# Substitutions in a minibinder against peptide deformylase

The target is peptide deformylase from unclassified Deltaproteobacteria.

Target sequence: MALLEILKYPHPLLKKKCEKVERIDEEVRRLIQDMRETIYHASGIGLAACQVGIPRRIIVVDVTPIDPEKDFFALVNPEVISEEGEMEHEEGCLSVPDCSEKVKRKEKILVRGLSPEGNMIEVSGEGILAIALQHEIDHINGMLILDRISRLKREIYRNKLKKERRKEEKS

Starting binder: QEGLREAREVLRSFRRFVESPLPEGVIKQYGERFKYFWRRMKKLRRENGVSEEMWREFERLMDRWREKVLKAVRL

The predicted pose of the binder on its target:
Amino acid sequence: MALLEILKYPHPLLKKKCEKVERIDEEVRRLIQDMRETIYHASGIGLAACQVGIPRRIIVVDVTPIDPEKDFFALVNPEVISEEGEMEHEEGCLSVPDCSEKVKRKEKILVRGLSPEGNMIEVSGEGILAIALQHEIDHINGMLILDRISRLKREIYRNKLKKERRKEEKS
Amino acid sequence: QEGLREAREVLRSFRRFVESPLPEGVIKQYGERFKYFWRRMKKLRRENGVSEEMWREFERLMDRWREKVLKAVRL
């Protein structure tokens, strides 16, 4: 059981469309457990494997801190089956430090994928669960919240990063 | 009467929990405690040990907890 390093923007893996998982084996199940431990230490409620350097279509979600009727789950090769409605919600990302912006999301979503045991499952999400699912599925398609905000806000964030890099070089 | 007293004690404890600072790196443990309070109040309500006023207070506290956690977590 290991804590994984979370990659930060502009790391190129965060922009890569992730590869389909052909076979769920012990390596995949081990990765899922390591991702679970990683989000718990990072105060996250979701994570995609590409955020920890593995460009495969694997996500984990745990909205239990907000919705006590939910549980931790993982989805392998998740696919959106249906969606409806529209909402805005302020989102932050473990891979985009110090960025918190309103993002447009579908209000309700149905996602299909494989469990770690290899069973096909469907997850119906509303509210924070719908947001988390869409956010993590964005990651495996090479999308960050930076790609879903205005160009002005994105440039402000990029300029902030350049300034921080200059400070680190002078230290 | 016993149910109502128990519900007041759970609410008092939950209010203290909700109003306390949320340290970094412990969101899982605090989520488990939230689930505990949720289950306790649901059980007491099924047993008619929670008044409508108590339940509304519990719901308001749940909303405050959710708001605090949403500011602290990342996706």
């Amino acid at each position: 059981m290991a804590l994984l390093e979370i990659l930060k923007y502009p790391h190129p893996l965060l922009k890569k469309k992730c590869e389909k998982v052909e076979r769920i084996d012990e390596e995949v199940r081990r990765l899922i457990q390591d991702m679970r431990e990683t989000i718990y230490h990072a105060s996250g409620i979701g994570l995609a494997a590409c955020q920890v350097g593995i460009p495969r279509r694997i996500i984990v979600v745990d909205v239990t801190p907000i919705d006590p009727e939910k549980d931790f789950f993982a989805l392998v090769n998740p696919e959106v089956i249906s969606e409806e409605g529209e909402m805005e919600h302020e989102e932050g990302c473990l891979s985009v430090p110090d960025c918190s912006e309103k993002v447009k999301r579908k209000e309700k979503i149905l996602v299909r994928g494989l469990s770690p045991e290899g069973n096909m499952i469907e997850v119906s999400g509303e509210g924070i669960l719908a947001i988390a699912l869409q956010h993590e599925i964005d990651h495996i398609n090479g999308m960050l919240i930076l790609d879903r905000i205005s160009r002005l806000k994105r440039e402000i964030y990029r300029n902030k990063l350049k300034k921080e890099r200059r400070k680190e070089e002078k230290s | 009467q016993e149910g109502l007293r128990e519900a007041r004690e759970v609410l008092r404890s939950f209010r203290r929990f909700v109003e306390s600072p949320l340290p970094e790196g412990v969101i899982k443990q605090y989520g488990e405690r939230f689930k505990y309070f949720w289950r306790r109040m649901k059980k007491l309500r099924r047993e008619n040990g929670v008044s409508e006023e108590m339940w509304r207070e519990f719901e308001r506290l749940m909303d405050r907890w959710r708001e605090k956690v949403l500011k602290a977590v990342r996706l």

Every structure and effect described here comes from computational prediction, with no measurement of binding.

## Proline in place of Ala72, tyrosine in place of Leu75

The starting binder is the first template. Its Ala72, in helix 3, grazes target Ser43. Its terminal Leu75 nestles against target Ile45, Glu91, Ala132 and His135, with backbone hydrogen bonds to Gly92, Leu94 and His135. Do these substitutions loosen the predicted hold on the target?

Yes, the modelled hold is greatly reduced. Tyr75 reaches target Ile131 and hydrogen-bonds to His89, but the Leu94 bond disappears, as do binder Val69's contacts. Proline may distort the helix, though either substitution could be responsible.

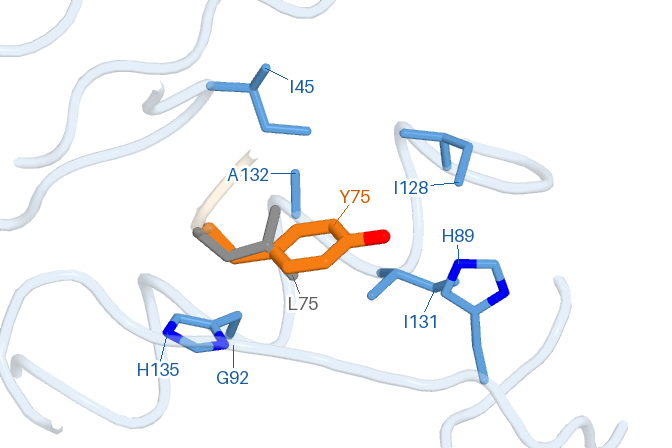
Tyrosine in place of Leu75 near target His89, Ile131 and His135, with the old side chain gray, the new one orange and target residues blue. Only one of the repeated predictions is pictured each time, with dashes for its possible hydrogen bonds; some don't hold up in repeat predictions, and the text doesn't count them.

## Tryptophan in place of Lys28, tyrosine in place of Trp38

In helix 2, Lys28 rests on target Tyr40, and Trp38 on target Pro68 and Glu69. Does this pair hurt or help predicted binding?

It helps, and this variant becomes the template. Trp28 spreads across target Tyr40, Ser43, Asp62 and Pro65 and hydrogen-bonds to the Gly44 backbone. Tyr38 keeps its predecessor's contacts and adds a hydrogen bond to Glu69. Binder Lys42 now forms a salt bridge with Glu69, while binder Lys35 trades one with target Asp71 for a hydrogen bond to Thr64. Broader packing and new polar partners plausibly both contribute.

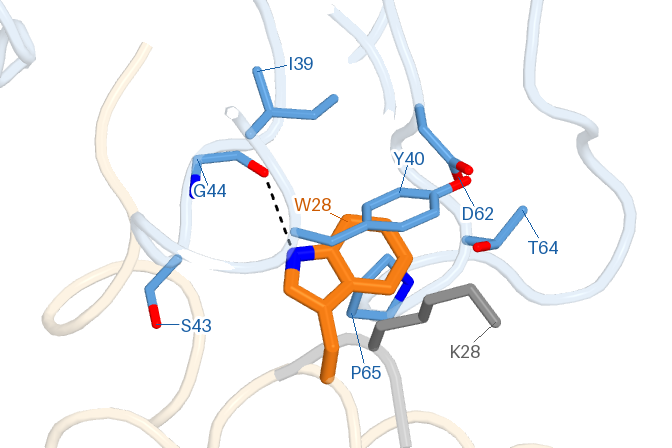
Tryptophan in place of Lys28, with target Tyr40, Ser43, Gly44, Asp62 and Pro65.

## Tryptophan in place of Phe34, isoleucine in place of Leu75

Phe34, in helix 2, lies against target Pro65 and Pro68, and Leu75 fills the pocket by target His135. True or false: this variant is predicted to bind better than the template.

False; predicted binding is far worse. Trp34 adds a hydrogen bond to the target Pro65 backbone, and Ile75 keeps leucine's packing but loses the Leu94 bond. Such modest changes do not explain the drop.

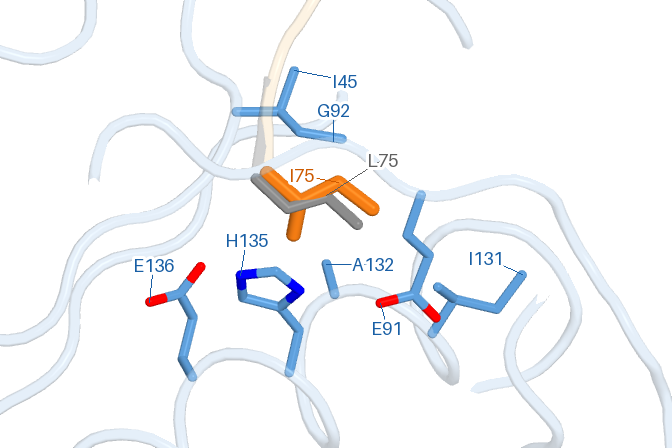
Isoleucine in place of Leu75, with target Ile45, Glu91, Ala132 and His135.

## Glutamate in place of Arg64, phenylalanine in place of Leu75

Arg64, in helix 3, has no lasting target contact, whereas Leu75 touches target Ile45, Glu91, Ala132 and His135. Is it true that predicted binding is unaffected?

Yes, essentially, so the template stays. Glu64 also makes no lasting contact. Phe75 extends to target Ile128 and Ile131 but gives up the Leu94 bond. The pocket seems to accept a ring without rewarding it.

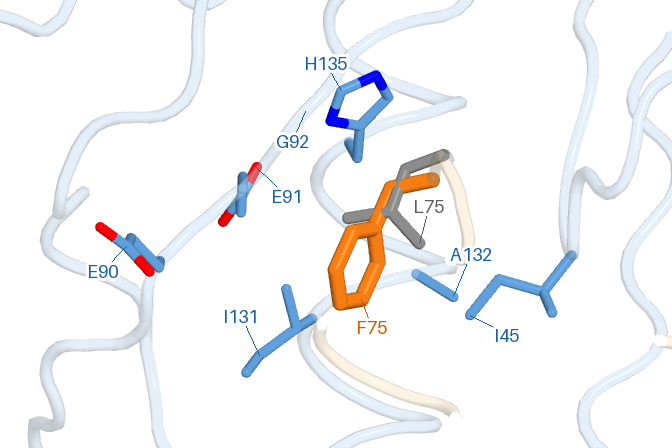
Phenylalanine in place of Leu75, with target Ile45, Ile131, Ala132 and His135.

## Alanine in place of Gly31, isoleucine in place of Val73

Gly31, in helix 2, only brushes target Pro65, and Val73, in the tail, leans on target Ile45. Is the binder now expected to attach better?

Yes, it attaches better in the model, and this variant becomes the template. Ala31 sits against Pro65, and Ile73 keeps the Ile45 contact. Alanine may fill a gap and steady the helix, while isoleucine offers more nonpolar surface; their shares cannot be separated.

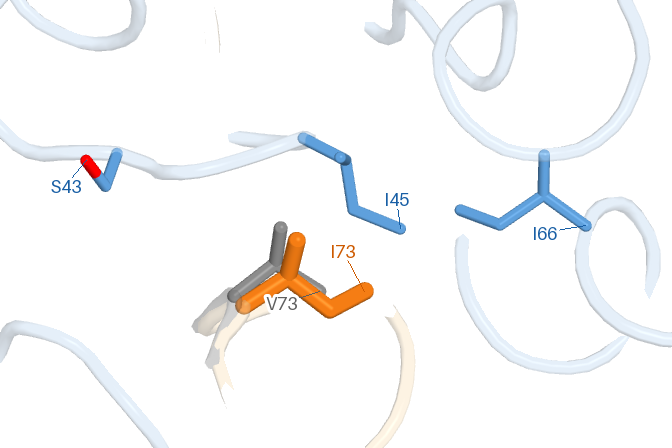
Isoleucine in place of Val73, with target Ser43, Ile45 and Ile66.

## Tryptophan in place of Phe34, isoleucine in place of Leu75, alongside Ala31 and Ile73

In this template, Phe34 still touches target Pro65 and Pro68, and Leu75 still occupies its pocket. Does the pair weaken the predicted hold here?

Yes, again severely. Trp34 hydrogen-bonds to the backbone of target Thr64 and Pro65, while Ile75 loses the bonds to Leu94 and His135. Either residue could be at fault.

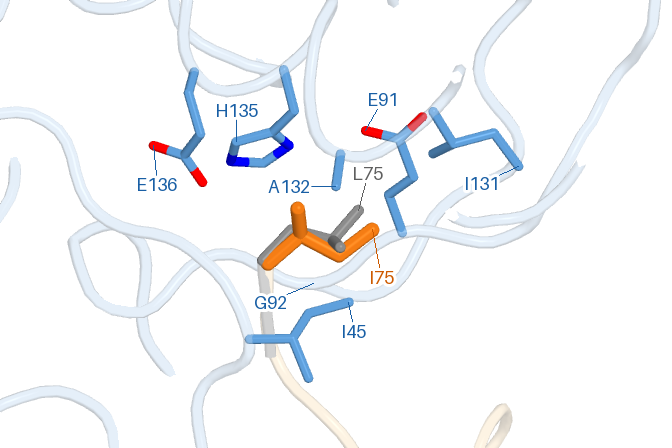
Isoleucine in place of Leu75, with target Ile45, Gly92 and His135.

## Lysine in place of Tyr30, isoleucine in place of Leu75

Tyr30, in helix 2, has no stable target contact; Leu75 bonds through its backbone to target Gly92, Leu94 and His135. Does this variant hurt or help predicted binding?

Neither, and the template is kept. Lys30 also makes no stable contact, and Ile75 loses the same two bonds as in the preceding variant. Isoleucine thus appears tolerable, which points to Trp34 as the likely cause of the drops when they were paired.

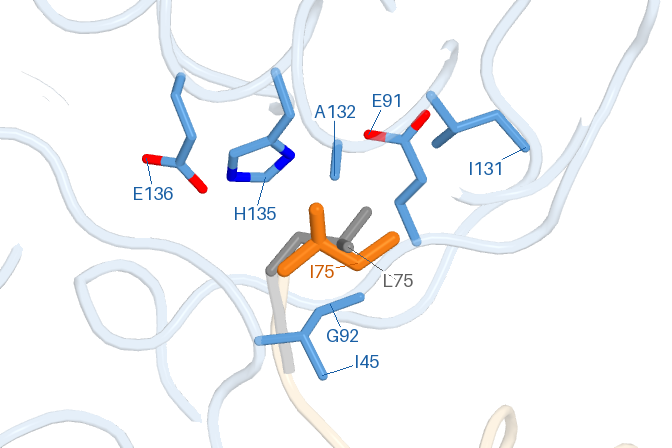
Isoleucine in place of Leu75, with target Glu91, Ala132 and His135.

## Tryptophan in place of Phe34, alanine in place of Leu70

Phe34 covers target Pro65 and Pro68, and Leu70, in helix 3, bridges target Ile66 and Ile128. True or false: this pair improves predicted binding.

False; it is strongly disfavored. Ala70 loses Ile128 and scarcely reaches Ile66, which may add to the cost. Trp34 again bonds to the target backbone, yet every variant carrying it fares far worse, perhaps because its larger ring fits poorly.

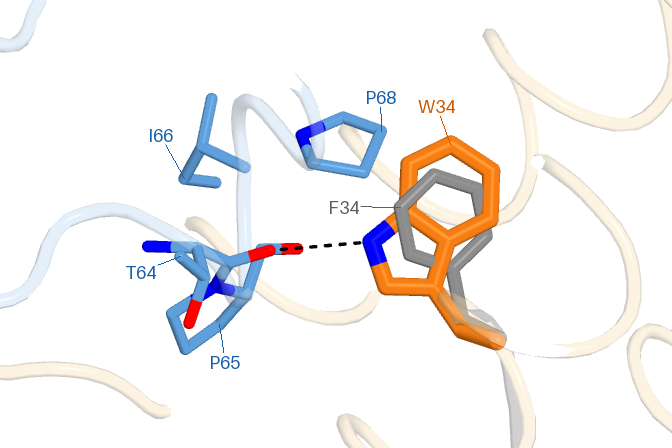
Tryptophan in place of Phe34, with target Thr64, Pro65, Ile66 and Pro68.

## Arginine in place of Ile27, valine in place of Leu75

Ile27, early in helix 2, meets target Ser43 through packing and a backbone hydrogen bond. Leu75 sits in the His135 pocket. Is predicted binding left unchanged?

No, it drops sharply. Arg27 hardly contacts Ser43, and binder Trp28 loses its bond to target Gly44. Val75 loses target Glu91 and the Leu94 and His135 bonds. Poorer nonpolar packing at either site could account for this.

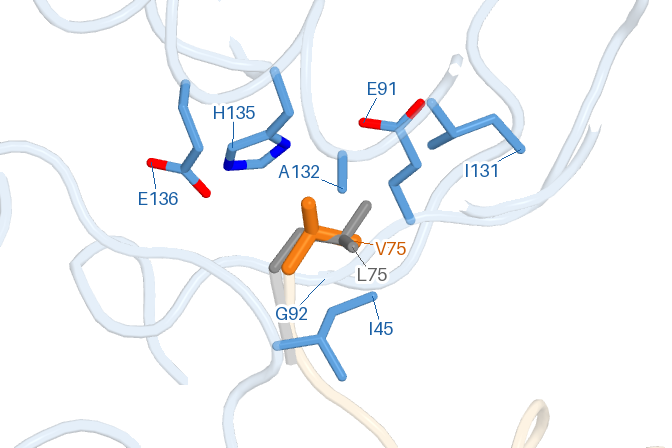
Valine in place of Leu75, with target Ile45, Glu91, Ala132 and His135.

## Arginine in place of Glu24, leucine in place of Ala72

Glu24, in the loop before helix 2, has no regular target partner, and Ala72 just skims target Ser43. Does the modelled binder attach better afterward?

No, about as before, so the template stands. Arg24 gains a backbone hydrogen bond to Ser43 as binder Ile27 loses one, and Leu72 remains peripheral. The exchanges may simply cancel.

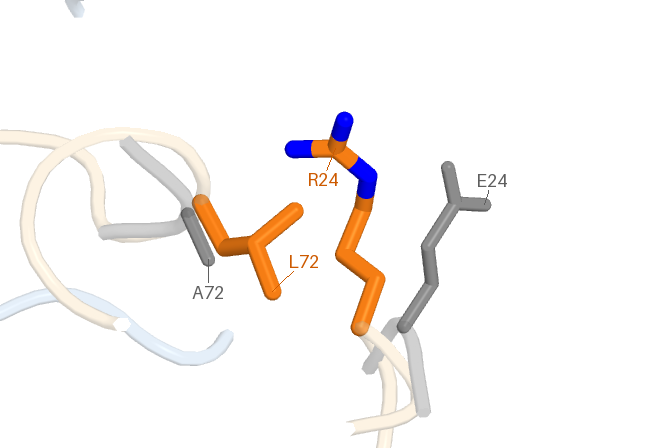
Arginine in place of Glu24 and leucine in place of Ala72, with no target residue close enough to draw.

## Leucine in place of Val26, valine in place of Tyr38

Val26, in the same loop, grazes target Ser43. Tyr38 touches target Pro68 and Glu69, hydrogen-bonding to the latter. Do these substitutions reduce the predicted hold?

Yes, it is reduced. Leu26 makes no lasting contact, Val38 retains only Pro68, and binder Lys35 loses its bond to target Thr64. Valine's short side chain, with no hydroxyl to offer Glu69, is the likelier cause.

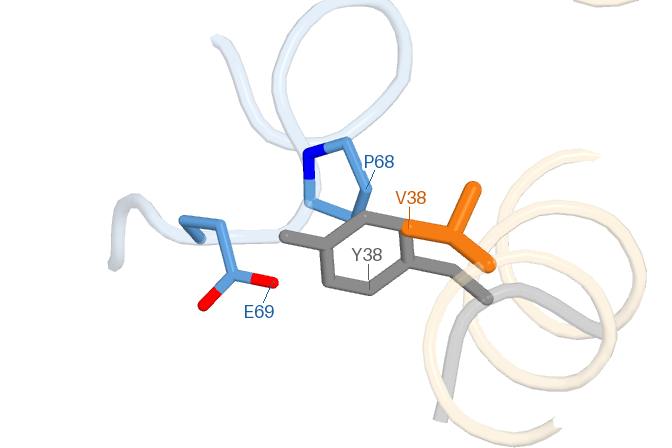
Valine in place of Tyr38, with target Pro68 and Glu69.

## Glutamate in place of Gly25, phenylalanine in place of Leu75

Loop residue Gly25 brushes target His41 and Ser43, while Leu75 lies between target Ile45 and His135. Does the pair hurt or help predicted binding?

Neither, and the template is retained. Glu25 stays at the margin. Phe75 again adds target Ile128 and Ile131 and loses the Leu94 bond, supporting the view that it is an even trade for leucine.

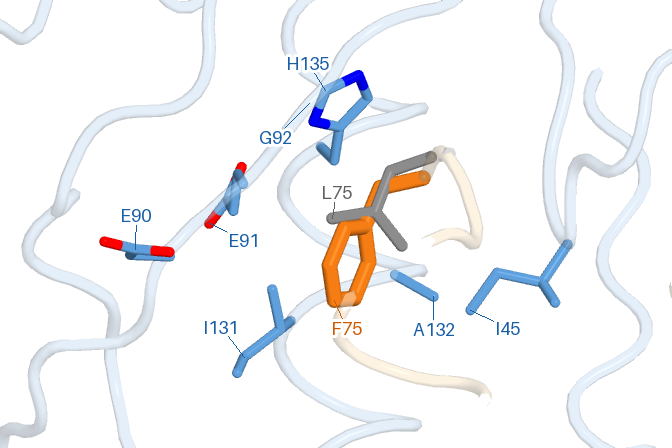
Phenylalanine in place of Leu75, with target Ile45, Glu91, Ile131 and His135.

## Isoleucine in place of Val26, proline in place of Leu75

Val26 lightly touches target Ser43; Leu75 engages its pocket through both side chain and backbone. True or false: the model favors this variant over the template.

False; predicted binding falls. Ile26 gains a backbone hydrogen bond to Ser43, but binder Arg74 loses its own, and Pro75 has no lasting target contact. Proline's rigid ring and missing amide hydrogen probably keep the tail from seating.

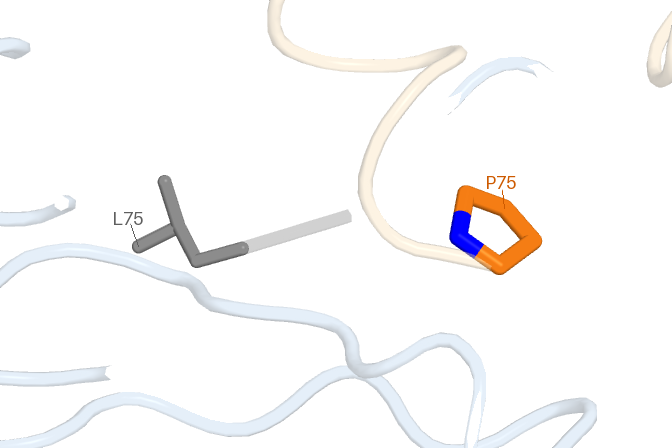
Proline in place of Leu75, with the old binder laid onto the new pose and no target residue close enough to draw.

## Tyrosine in place of Trp28, aspartate in place of Arg66

Trp28 spans target Tyr40, Ser43, Asp62 and Pro65. Binder Arg66, in helix 3, lies along target Ile66 and hydrogen-bonds to its backbone. Is it true that predicted binding stays the same?

No, it falls steeply. Tyr28 preserves tryptophan's contacts and adds a bond to the Asp62 backbone. Asp66 all but leaves Ile66, and binder Phe34 and Lys35 lose target Pro65 and Thr64, respectively. Suspicion falls on aspartate, which is short and cannot donate arginine's hydrogen bond.

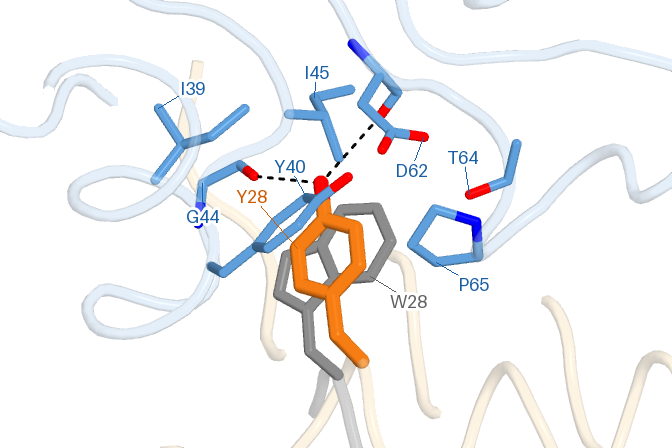
Tyrosine in place of Trp28, with target Tyr40, Gly44, Asp62 and Pro65.

## Methionine in place of Arg66, leucine in place of Val69

Binder Arg66 and Val69, a helical turn apart, both touch target Ile66, with arginine also bonding to its backbone. Is attachment predicted to improve?

No, it is much poorer in the model. Met66 keeps the packing without the hydrogen bond, Leu69 adds target Pro65, and binder Leu75 loses its Leu94 bond. Nonpolar contact alone seems unable to replace arginine, although crowding by leucine may contribute.

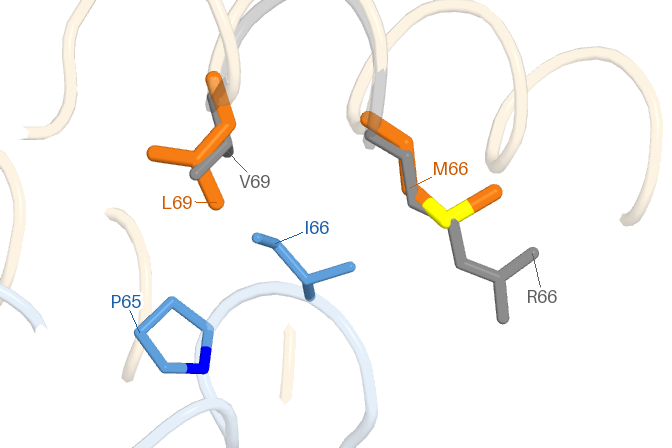
Methionine in place of Arg66 and leucine in place of Val69, with target Pro65 and Ile66.

## Tyrosine in place of Phe34, glutamine in place of Leu75

Phe34 rests on target Pro65 and Pro68, and Leu75 on target Ile45, Glu91, Ala132 and His135. Does this variant lessen the predicted hold?

Yes, it is weaker. Tyr34 keeps both prolines. Gln75 adds a side-chain hydrogen bond to His135 but loses the Glu91 contact and the Leu94 bond. Both substitutions bring polar groups to nonpolar contacts, and either may be costly.

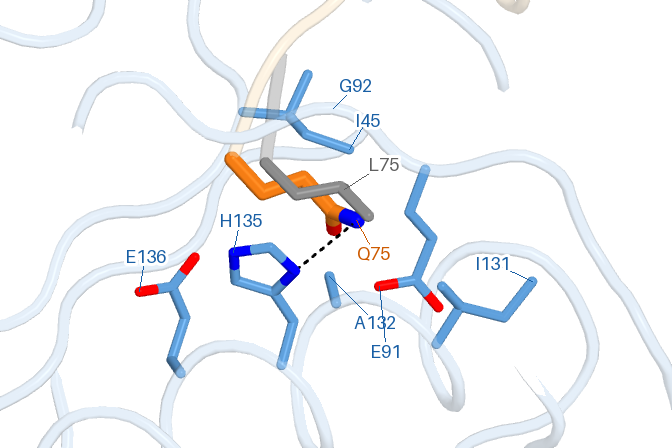
Glutamine in place of Leu75, with target Ile45, Glu91, Ala132 and His135.

## Phenylalanine in place of Ile27, leucine in place of Ala31

Ile27 touches and hydrogen-bonds to target Ser43, and Ala31 abuts target Pro65. Does the pair hurt or help predicted binding?

It hurts. Phe27 loses the hydrogen bond and reaches Pro65, which Leu31 also touches. Two enlarged side chains may crowd the same proline.

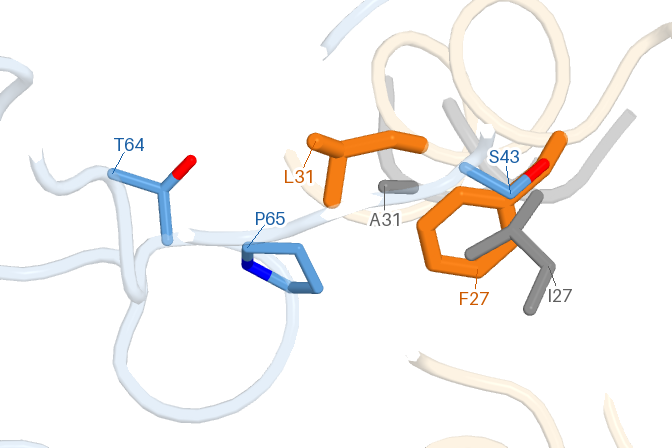
Phenylalanine in place of Ile27 and leucine in place of Ala31, with target Ser43, Thr64 and Pro65.

## Lysine in place of Arg66, proline in place of Leu70

Binder Arg66 bonds to the backbone of target Ile66, and Leu70 lies against target Ile66 and Ile128. True or false: this variant strengthens predicted binding.

False; it is far worse in the model. Lys66 keeps the charge but only skims Ile66. Pro70 loses both isoleucines, merely grazes target His89 and may kink helix 3. Either substitution could explain the loss.

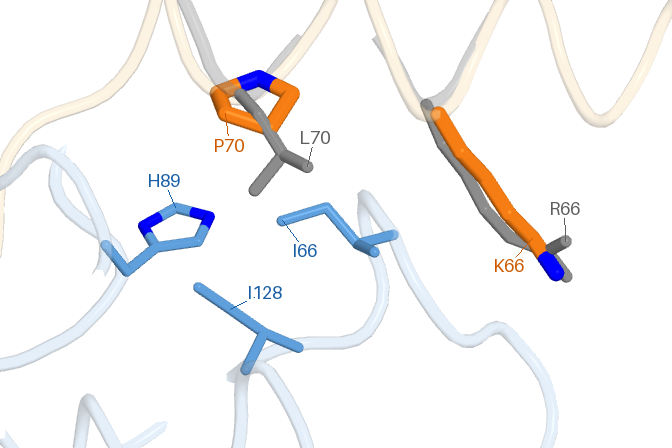
Lysine in place of Arg66 and proline in place of Leu70, with target Ile66, His89 and Ile128.

## What the predictions favor

The best design carries Trp28, Ala31, Tyr38 and Ile73. It is predicted to bind far better than the starting binder, with a confidently modelled interface.

Final binder: QEGLREAREVLRSFRRFVESPLPEGVIWQYAERFKYFYRRMKKLRRENGVSEEMWREFERLMDRWREKVLKAIRL

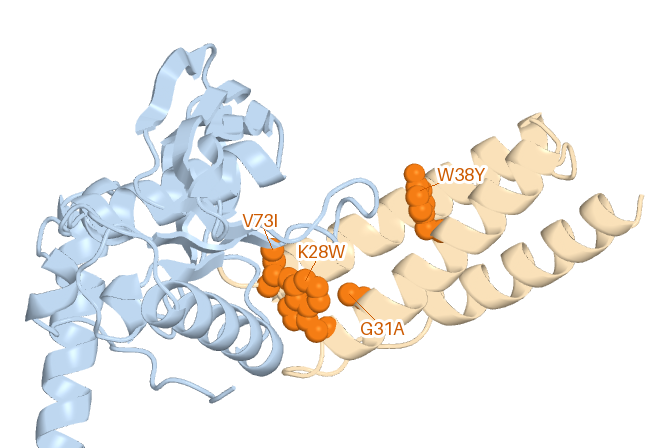
The final complex, with the target pale blue, the binder pale orange and side chains that differ from the start as orange spheres.

Because the substitutions come in pairs, preferences at single positions are inferences. Along binder helix 2, the predictions favor a broad aromatic at 28, against target Tyr40 and Pro65, flanked by Ile27 and a small Ala31. Phenylalanine suits position 34, over the target's two prolines, while Tyr38 and Lys42 supply polar partners for target Glu69.

On helix 3, they favor Arg66, whose hydrogen bond to the target Ile66 backbone is missing in every replacement tried, with nonpolar Val69 and Leu70 nearby. In the tail, Ile73 covers target Ile45, Arg74 pairs with the target backbone, and position 75 needs a sizeable nonpolar side chain. Leucine serves there, and phenylalanine or isoleucine appears comparable.

Binder positions 24, 25, 30 and 64 seem permissive. The predictions argue against tryptophan at 34, added bulk at 27 and 31 together, short side chains at 38 or 70, replacing Arg66, and proline in helix 3 or at the terminus.